How does a small protein grip a surface that is partly oily and partly polar? On the bacterial conjugal transfer protein TraN, helices rich in phenylalanine and leucine lie beside a strand whose backbone offers hydrogen bonds. Our candidate is a 92-residue minibinder. All structures here are computed, so every effect on binding is a prediction, not a measurement.

Target sequence: MCHYVGTYCTEKWALIGCVQSKKVYCCFNSKLARIINEQGRNQLQSFQPDMWGVPENPVCRGFTPEEFQMLDFSKIDLTEFFNDIKSNLPLPADVKQGAEQKIYDYYQNVQ

Starting binder: GLSKKDFVRLLKALLIAAFEAQFNNDEDEEVIFRRIKRFLRYFRDDDDDDDDDDDDDDEEAIEARAEAFLEDLEDAVDDLFGGGNSAREVAD

Computed backbone of the complex, before any changes:
Amino acid sequence: MCHYVGTYCTEKWALIGCVQSKKVYCCFNSKLARIINEQGRNQLQSFQPDMWGVPENPVCRGFTPEEFQMLDFSKIDLTEFFNDIKSNLPLPADVKQGAEQKIYDYYQNVQ
Amino acid sequence: GLSKKDFVRLLKALLIAAFEAQFNNDEDEEVIFRRIKRFLRYFRDDDDDDDDDDDDDDEEAIEARAEAFLEDLEDAVDDLFGGGNSAREVAD
């Protein structure tokens, strides 16, 4: 899961202009971490003004413990994360994983 | 059941505890695993179904959820606090 930072020119030729570019991303292994970064960075002065930096010098770092403590989680929309937990509930001994997932999805849709 | 604000507060506290276990060695993963199981039991109780048919299967279900959640939590802590996040560049 990646957050797009931007695109920058890596090579220019006279009269033609940019002949090579790169797209730059900050990538996360965790959906939870992506959500917290995308919605939390704007709460912190240490990430102003550009939160993610510029593509030539991206800011992909994590939070310090002090920065994390300052985050107001009530302003972060974690609905997607909690719904994923609810929708993908593992069942005992992985016995019914496929069938139970389809049944669970059914109840979410018919309600 | 617990309110959404209570779950959000507990999630933040759980991330802080997992960070301390992983980076400061203040708690071990066994303690974190027990806290995850407690958190998931509260989350399941909020669904209004914790009844009699789930007694033995309840513990196995909670342990399976806790194991998956622990893996997600460790990835989250690495991303949130560690240097695991790196810029990725792709030729345009």
């Amino acid at each position: 899961m990646c957050h797009y930072v931007g695109t920058y020119c890596t090579e220019k030729w006279a009269l033609i202009g940019c002949v090579q570019s790169k797209k730059v991303y900050c990538c996360f292994n965790s959906k939870l971490a992506r959500i917290i970064n995308e919605q939390g960075r704007n709460q912190l002065q240490s990430f102003q003004p550009d939160m993610w930096g510029v593509p030539e010098n991206p800011v992909c770092r994590g939070f310090t413990p002090e920065e994390f403590q300052m985050l107001d989680f009530s302003k972060i929309d974690l609905t997607e994360f909690f719904n994923d937990i609810k929708s993908n509930l593992p069942l005992p001994a992985d016995v019914k994983q496929g069938a139970e997932q389809k049944i669970y999805d059914y109840y979410q849709n018919v309600q | 059941g617990l309110s959404k604000k209570d779950f959000v507060r507990l999630l933040k506290a759980l991330l802080i505890a997992a960070f301390e276990a992983q980076f400061n060695n203040d708690e071990d993963e066994e303690v974190i695993f027990r806290r995850i199981k407690r958190f998931l039991r509260y989350f399941r109780d909020d669904d209004d179904d914790d009844d009699d048919d789930d007694d033995d299967d309840d513990e196995e279900a909670i342990e399976a959820r806790a194991e998956a959640f622990l893996e997600d939590l460790e990835d989250a802590v690495d991303d949130l606090f560690g240097g695991g996040n790196s810029a990725r560049e792709v030729a345009d």

Each step mutates the parent sequence, meaning the best binder so far. Residues are the binder's unless assigned to TraN.

## Step 1: Positions 12, 61 and 86

Q: With glutamate in place of Lys12, glycine in place of Ala61 and leucine in place of Ser86, is predicted binding worse?

A: Yes, worse, so the parent stays. Lys12, in the first helix, lies against TraN's Phe68, Gln69 and Phe73 and hydrogen-bonds to nearby target backbone. Glutamate cannot donate such bonds and keeps only TraN's Phe73, and the binder shifts. That plausibly explains the loss, though no mutation is tested alone.

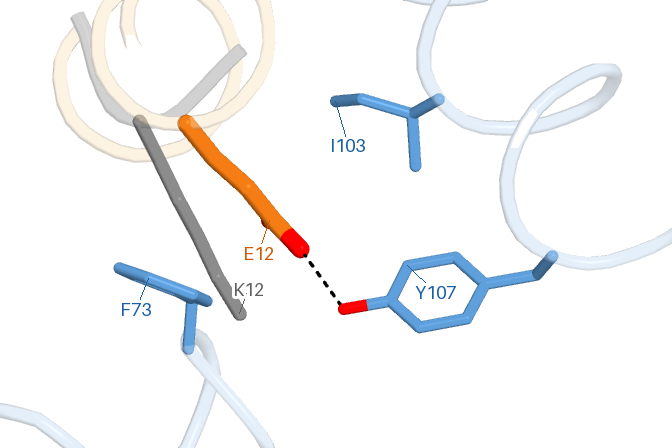
Glutamate (orange) in place of Lys12 (gray), with TraN's Phe73, Ile103 and Tyr107 (blue) and the old binder laid onto the new pose. Dashes in these pictures mark polar contacts in a single prediction; the text follows the consensus of the predictions, so the two can differ.

## Step 2: Positions 7, 75 and 79

Q: True or false: tyrosine in place of Phe7, threonine in place of Asp75 and tyrosine in place of Asp79 weaken predicted binding.

A: False; it is about equal, and the parent stays. Tyr79, in the third helix, still meets TraN's Phe28 and Asn29 but loses aspartate's hydrogen bonds to the target backbone. New contacts elsewhere may compensate.

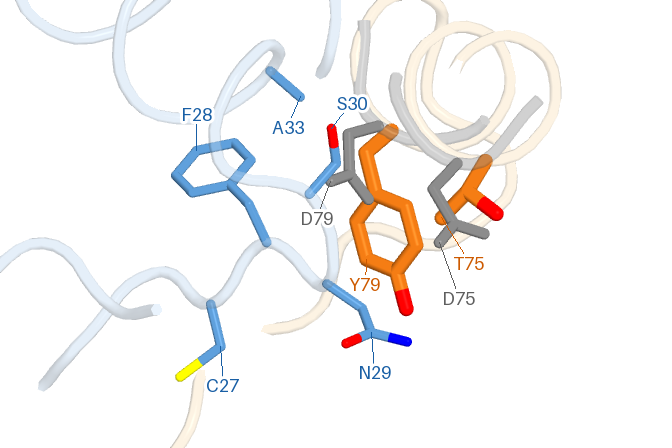
Tyrosine in place of Asp79 and threonine in place of Asp75, with TraN's Phe28, Asn29 and Ser30.

## Step 3: Positions 19, 43, 60 and 76

Q: Take asparagine in place of Phe19, alanine in place of Phe43, serine in place of Glu60 and lysine in place of Ala76. Is predicted binding stronger, weaker or unchanged?

A: Far weaker, with no reliable bound structure. In the parent, Phe43 on the second helix covers TraN's Phe82, Ile85 and Lys86, while Ala76 meets TraN's Leu32. Removing the ring or burying a charge could each hurt.

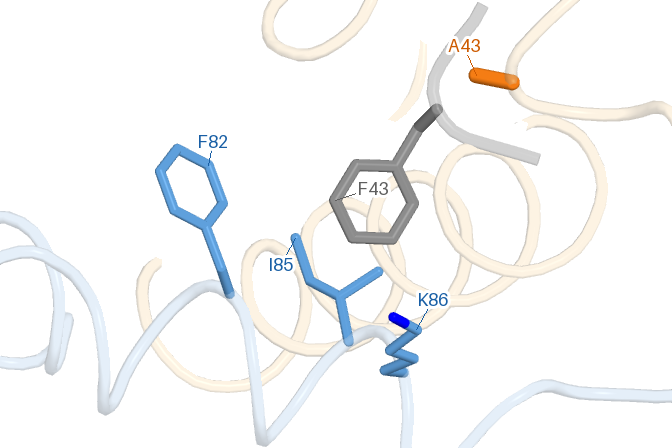
Alanine in place of Phe43, laid onto the parent's pose, with TraN's Phe82, Ile85 and Lys86.

## Step 4: Positions 7 and 88

Q: Should we expect worse binding with leucine in place of Phe7 and lysine in place of Arg88?

A: No, better in the model, and both carry forward. Leu7 still only grazes TraN's Phe82, and Lys88 keeps the strand's backbone pairing with TraN's Tyr25. Neither contact explains the gain, which may come from new packing elsewhere, such as Leu11 against TraN's Leu78.

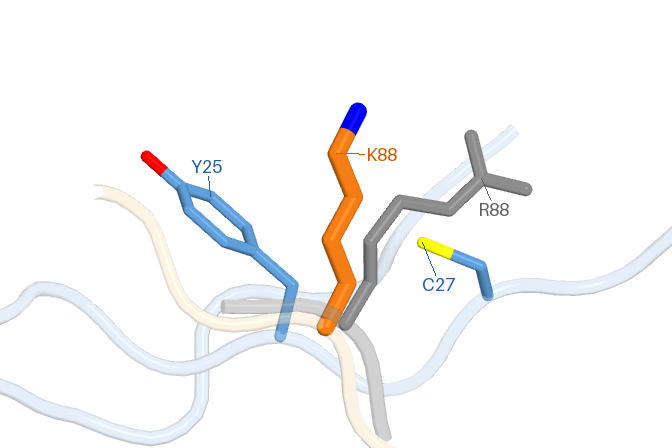
Lysine in place of Arg88, with TraN's Tyr25 and Cys27.

## Step 5: Positions 75 and 76

Q: True or false: with glutamate in place of Asp75 and glutamine in place of Ala76, modelled binding falls below the parent's.

A: True, far below, and the binder cannot be placed confidently. Ala76 lightly touches TraN's Ser30, Leu32 and Ala33. A longer, polar side chain may not fit there, although Glu75 could contribute.

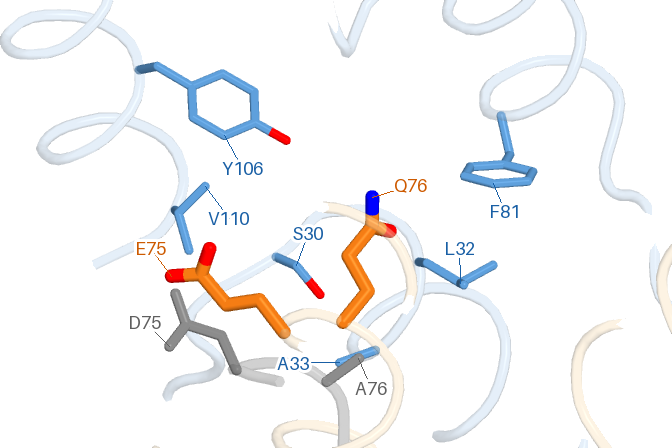
Glutamine in place of Ala76 and glutamate in place of Asp75, with TraN's Ser30, Leu32 and Ala33.

## Step 6: Positions 70, 75, 85 and 89

Q: Consider phenylalanine in place of Leu70, valine in place of Asp75, glycine in place of Asn85 and lysine in place of Glu89. Stronger, weaker or no change?

A: Stronger, by prediction, and all four join the parent sequence. Val75 settles against TraN's Asn29 and Ser30, while Gly85 and Ser86 gain backbone hydrogen bonds to TraN's Cys60 and Cys27, perhaps through glycine's flexibility. Position 89 trades a salt bridge with TraN's Lys22 for packing against TraN's Tyr8 and Val24. Phe70 makes no lasting contact. We cannot divide the credit.

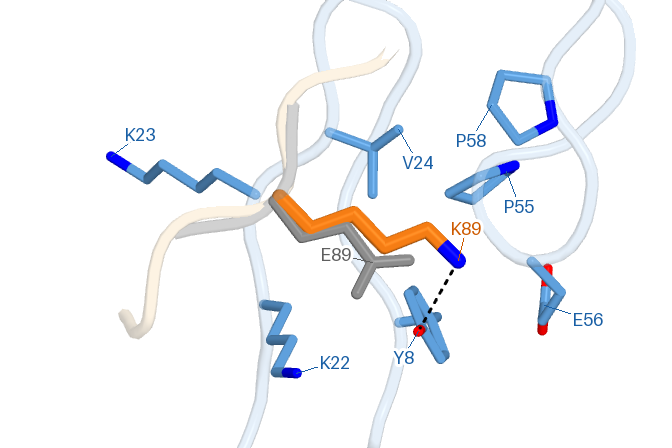
Lysine in place of Glu89, with TraN's Tyr8, Lys22 and Val24.

## Step 7: Positions 16, 43 and 65

Q: Is computed binding worse with leucine in place of Ile16, serine in place of Phe43 and histidine in place of Arg65?

A: Yes, worse. Leu16 and His65 still reach the target, but small, polar Ser43 gives up the ring's packing against TraN's Phe82 and Ile85. Uncovering that oily patch is a likely cost.

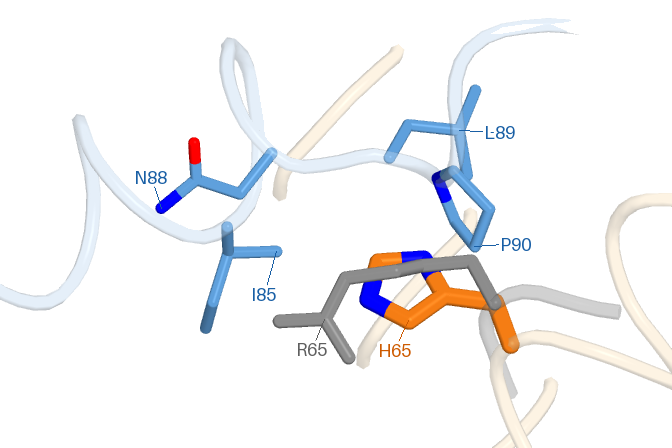
Histidine in place of Arg65, with TraN's Asn88, Leu89 and Pro90.

## Step 8: Positions 65 and 80

Q: True or false: tyrosine in place of Arg65 and phenylalanine in place of Leu80 lower predicted affinity.

A: True, it drops. Leu80 nestles among TraN's Ala33, Ile36, Phe63 and Phe68. Phenylalanine keeps these and adds TraN's Leu32, while Tyr65 adds TraN's Pro90. These contacts do not explain the drop, though crowding is possible.

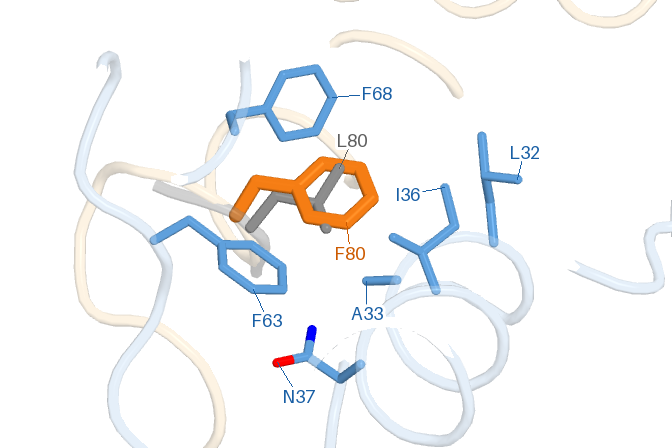
Phenylalanine in place of Leu80, with TraN's Leu32, Ile36, Phe63 and Phe68.

## Step 9: Positions 19 and 43

Q: Where do arginine in place of Phe19 and leucine in place of Phe43 put the binder: stronger, weaker or unchanged?

A: Essentially unchanged in the model, so the parent stays. Arg19 still rests on TraN's Pro65, and Leu43 still covers TraN's Phe82 and Ile85, suggesting that neither contact requires a ring.

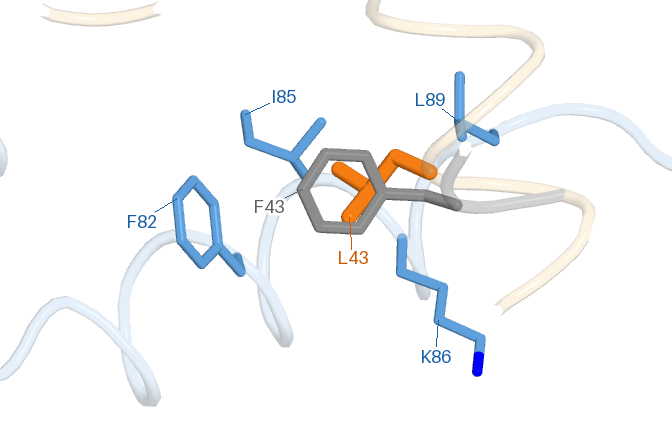
Leucine in place of Phe43, with TraN's Phe82, Ile85 and Lys86.

## Step 10: Positions 7, 43, 86 and 89

Q: With glutamine in place of Leu7, tryptophan in place of Phe43, leucine in place of Ser86 and arginine in place of Lys89, is predicted binding worse?

A: Yes, worse. Positions 7, 43 and 86 keep their partners, but Arg89 loses the hydrogen bond and packing with TraN's Tyr8, and Leu11 leaves TraN's Leu78. Either loss might matter.

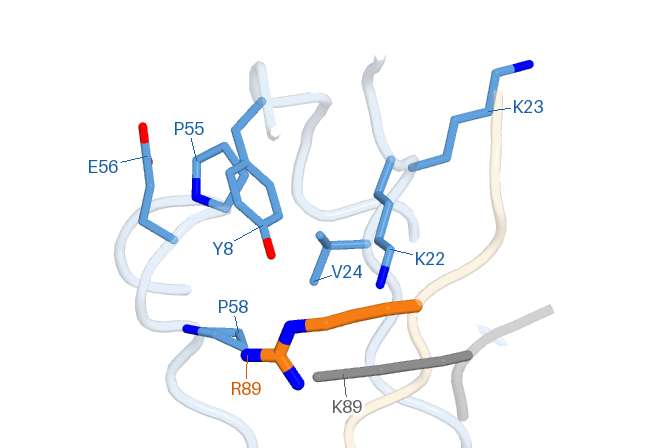
Arginine in place of Lys89, with TraN's Tyr8 and Val24.

## Step 11: Positions 11, 43, 61 and 62

Q: True or false: lysine in place of Leu11, tyrosine in place of Phe43, valine in place of Ala61 and glutamate in place of Ile62 weaken modelled binding.

A: True, greatly. The binder shifts, and positions 11 and 43 lose steady contact. Leu11 normally sits among TraN's Leu32, Leu78 and Phe81, where a charge would probably be costly to bury.

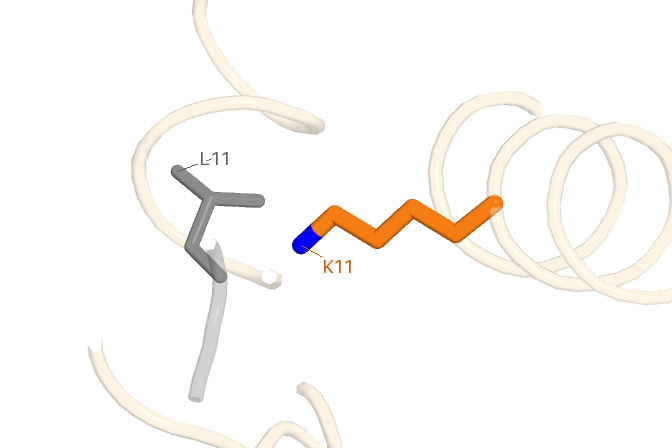
Lysine in place of Leu11, with the old binder laid onto the new pose and no TraN residue near enough to draw.

## Step 12: Positions 65, 76, 79 and 90

Q: Put tryptophan in place of each of Arg65, Ala76 and Val90, and leucine in place of Asp79. Is predicted binding stronger, weaker or unchanged?

A: Far weaker, with no trustworthy complex. Leucine cannot reproduce Asp79's hydrogen bonds, yet step 2 tolerates their loss. Enlarging Ala76 is the thread shared with steps 3 and 5, so crowding there is a reasonable, unproven suspect.

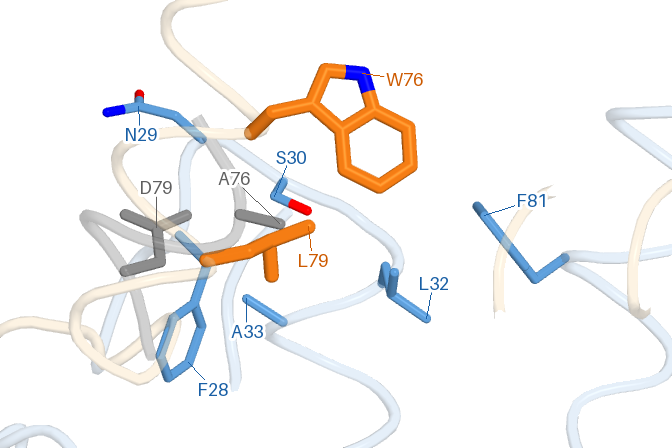
Leucine in place of Asp79 and tryptophan in place of Ala76, laid onto the parent's pose, with TraN's Asn29, Leu32 and Ala33.

## Step 13: Positions 44, 69 and 88

Q: Do we expect worse binding with leucine in place of Arg44, tyrosine in place of Phe69 and glutamate in place of Lys88?

A: Yes, the prediction is worse. Leu44 gains packing against TraN's Leu89 and Glu88 keeps its backbone pairing, but Tyr69 loses TraN's Phe81. The hydroxyl may suit that oily surface poorly, or the charge changes may matter.

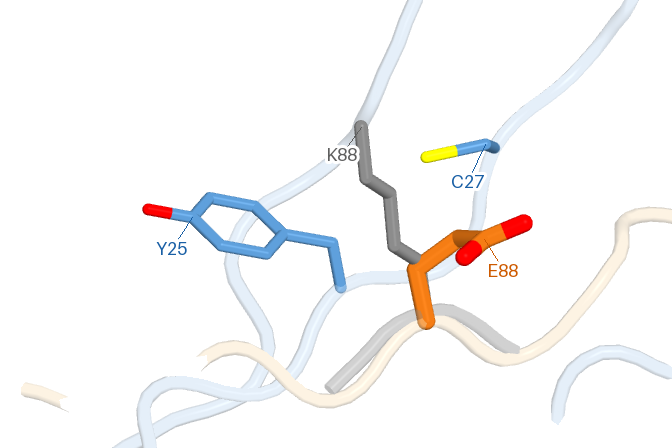
Glutamate in place of Lys88, with TraN's Tyr25 and Cys27.

## Step 14: Positions 61 and 79

Q: True or false: isoleucine in place of Ala61 and glutamate in place of Asp79 reduce computed affinity.

A: False; it is about the same, and the parent stays. Glu79 preserves the hydrogen bonds to the backbone of TraN's Asn29 and Ser30, so either acid seems to serve. Ile61 loses touch with TraN's Pro90 without evident cost.

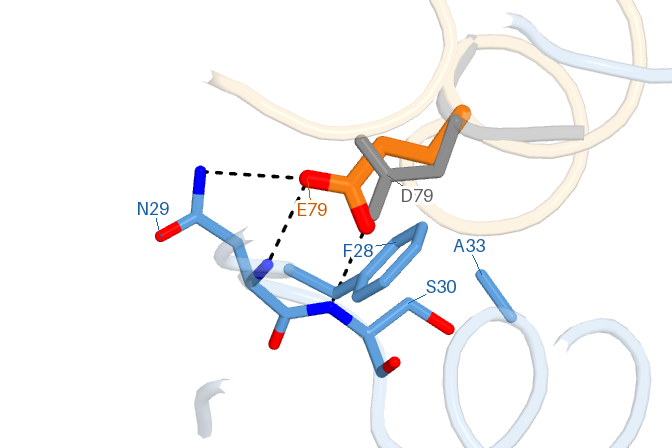
Glutamate in place of Asp79, with TraN's Phe28, Asn29 and Ser30.

## Step 15: Positions 61 and 92

Q: Now sort isoleucine in place of Ala61 with asparagine in place of Asp92: stronger, weaker or no change?

A: No real change is predicted, and neither is kept. At the binder's tip, Asn92 loses the salt bridge to TraN's Lys23 but retains hydrogen bonds with TraN's Ser21. The charge appears dispensable.

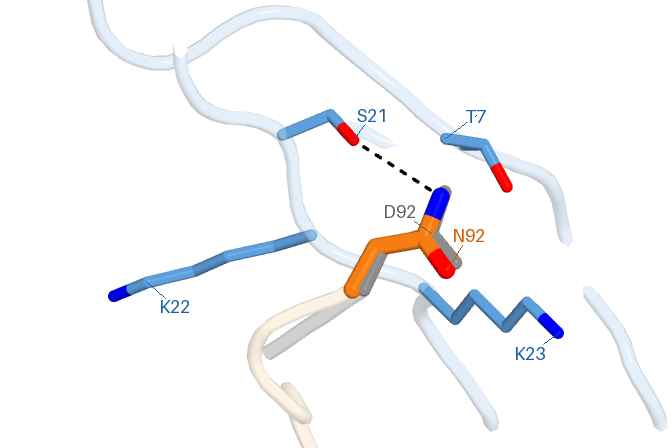
Asparagine in place of Asp92, with TraN's Ser21, Lys22 and Lys23.

## Step 16: Positions 15, 61 and 91

Q: Is modelled binding worse with glutamate in place of Leu15, leucine in place of Ala61 and lysine in place of Ala91?

A: Yes, far worse, and no dependable arrangement emerges. In the parent, Leu15 presses against TraN's Leu32, Phe68 and Phe73. These offer a carboxylate nothing to replace water, making Glu15 the likeliest cause.

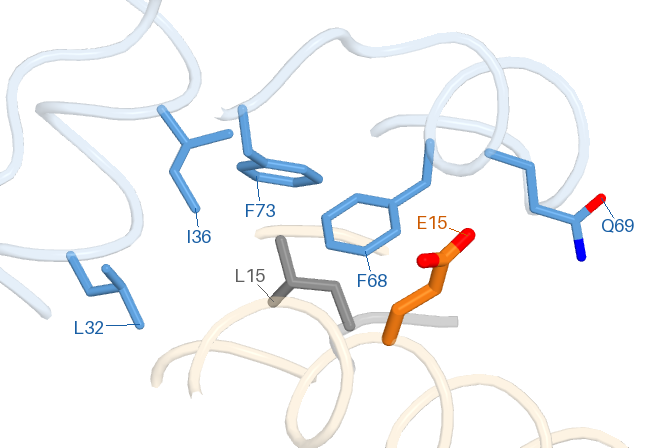
Glutamate in place of Leu15, with TraN's Leu32, Phe68 and Phe73.

## Step 17: Positions 8, 19 and 83

Q: True or false: alanine in place of Val8, arginine in place of Phe19 and glutamate in place of Gly83 weaken predicted binding.

A: False; it improves, and all three are kept. Ala8 retains TraN's Phe73 but releases TraN's Leu78 and Phe82, while contacts at 19 and 83 are unchanged. Lys4 gains a hydrogen bond to TraN's Thr79, and Lys5 reaches TraN's Ser74. Perhaps the smaller alanine lets the first helix settle, though its effect is not isolated.

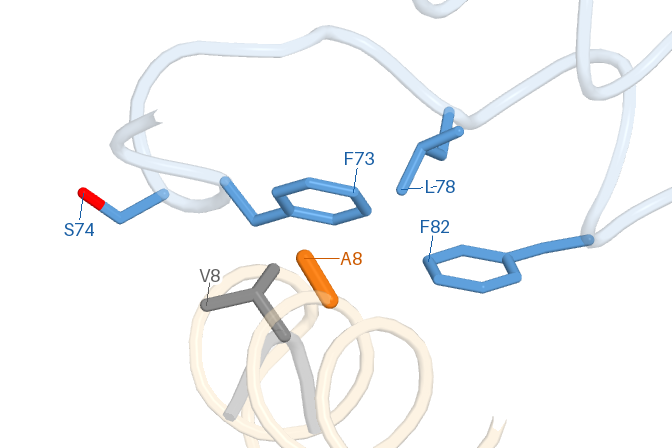
Alanine in place of Val8, with TraN's Phe73, Ser74, Leu78 and Phe82.

## What TraN asks of a binder

The best design combines the mutations of steps 4, 6 and 17 and is predicted to bind far better than the start.

Final binder: GLSKKDLARLLKALLIAAREAQFNNDEDEEVIFRRIKRFLRYFRDDDDDDDDDDDDDDEEAIEARAEAFFEDLEVAVDDLFGEGGSAKKVAD

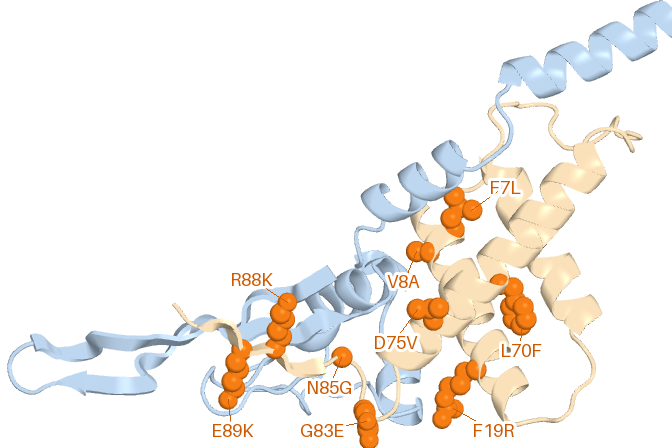
The final complex, with TraN pale blue, the binder pale orange and side chains that differ from the start as orange spheres.

The predictions favor hydrophobic side chains against TraN's helices: leucine at binder positions 11, 15 and 80, phenylalanine at 69, and phenylalanine or leucine at 43. Around these they favor small residues at 8 and 76, valine at 75, and lysines at 12 and 89 that both pack and hydrogen-bond. Backbone bonding from Gly85 through the binder's strand completes the interface, while positions 19, 79 and 92 allow some variety.

Because the mutations come in groups, the cautions are inferences: avoid charge at 11 and 15, an acid at 12, a small residue at 43, and extra bulk at 76 or 80.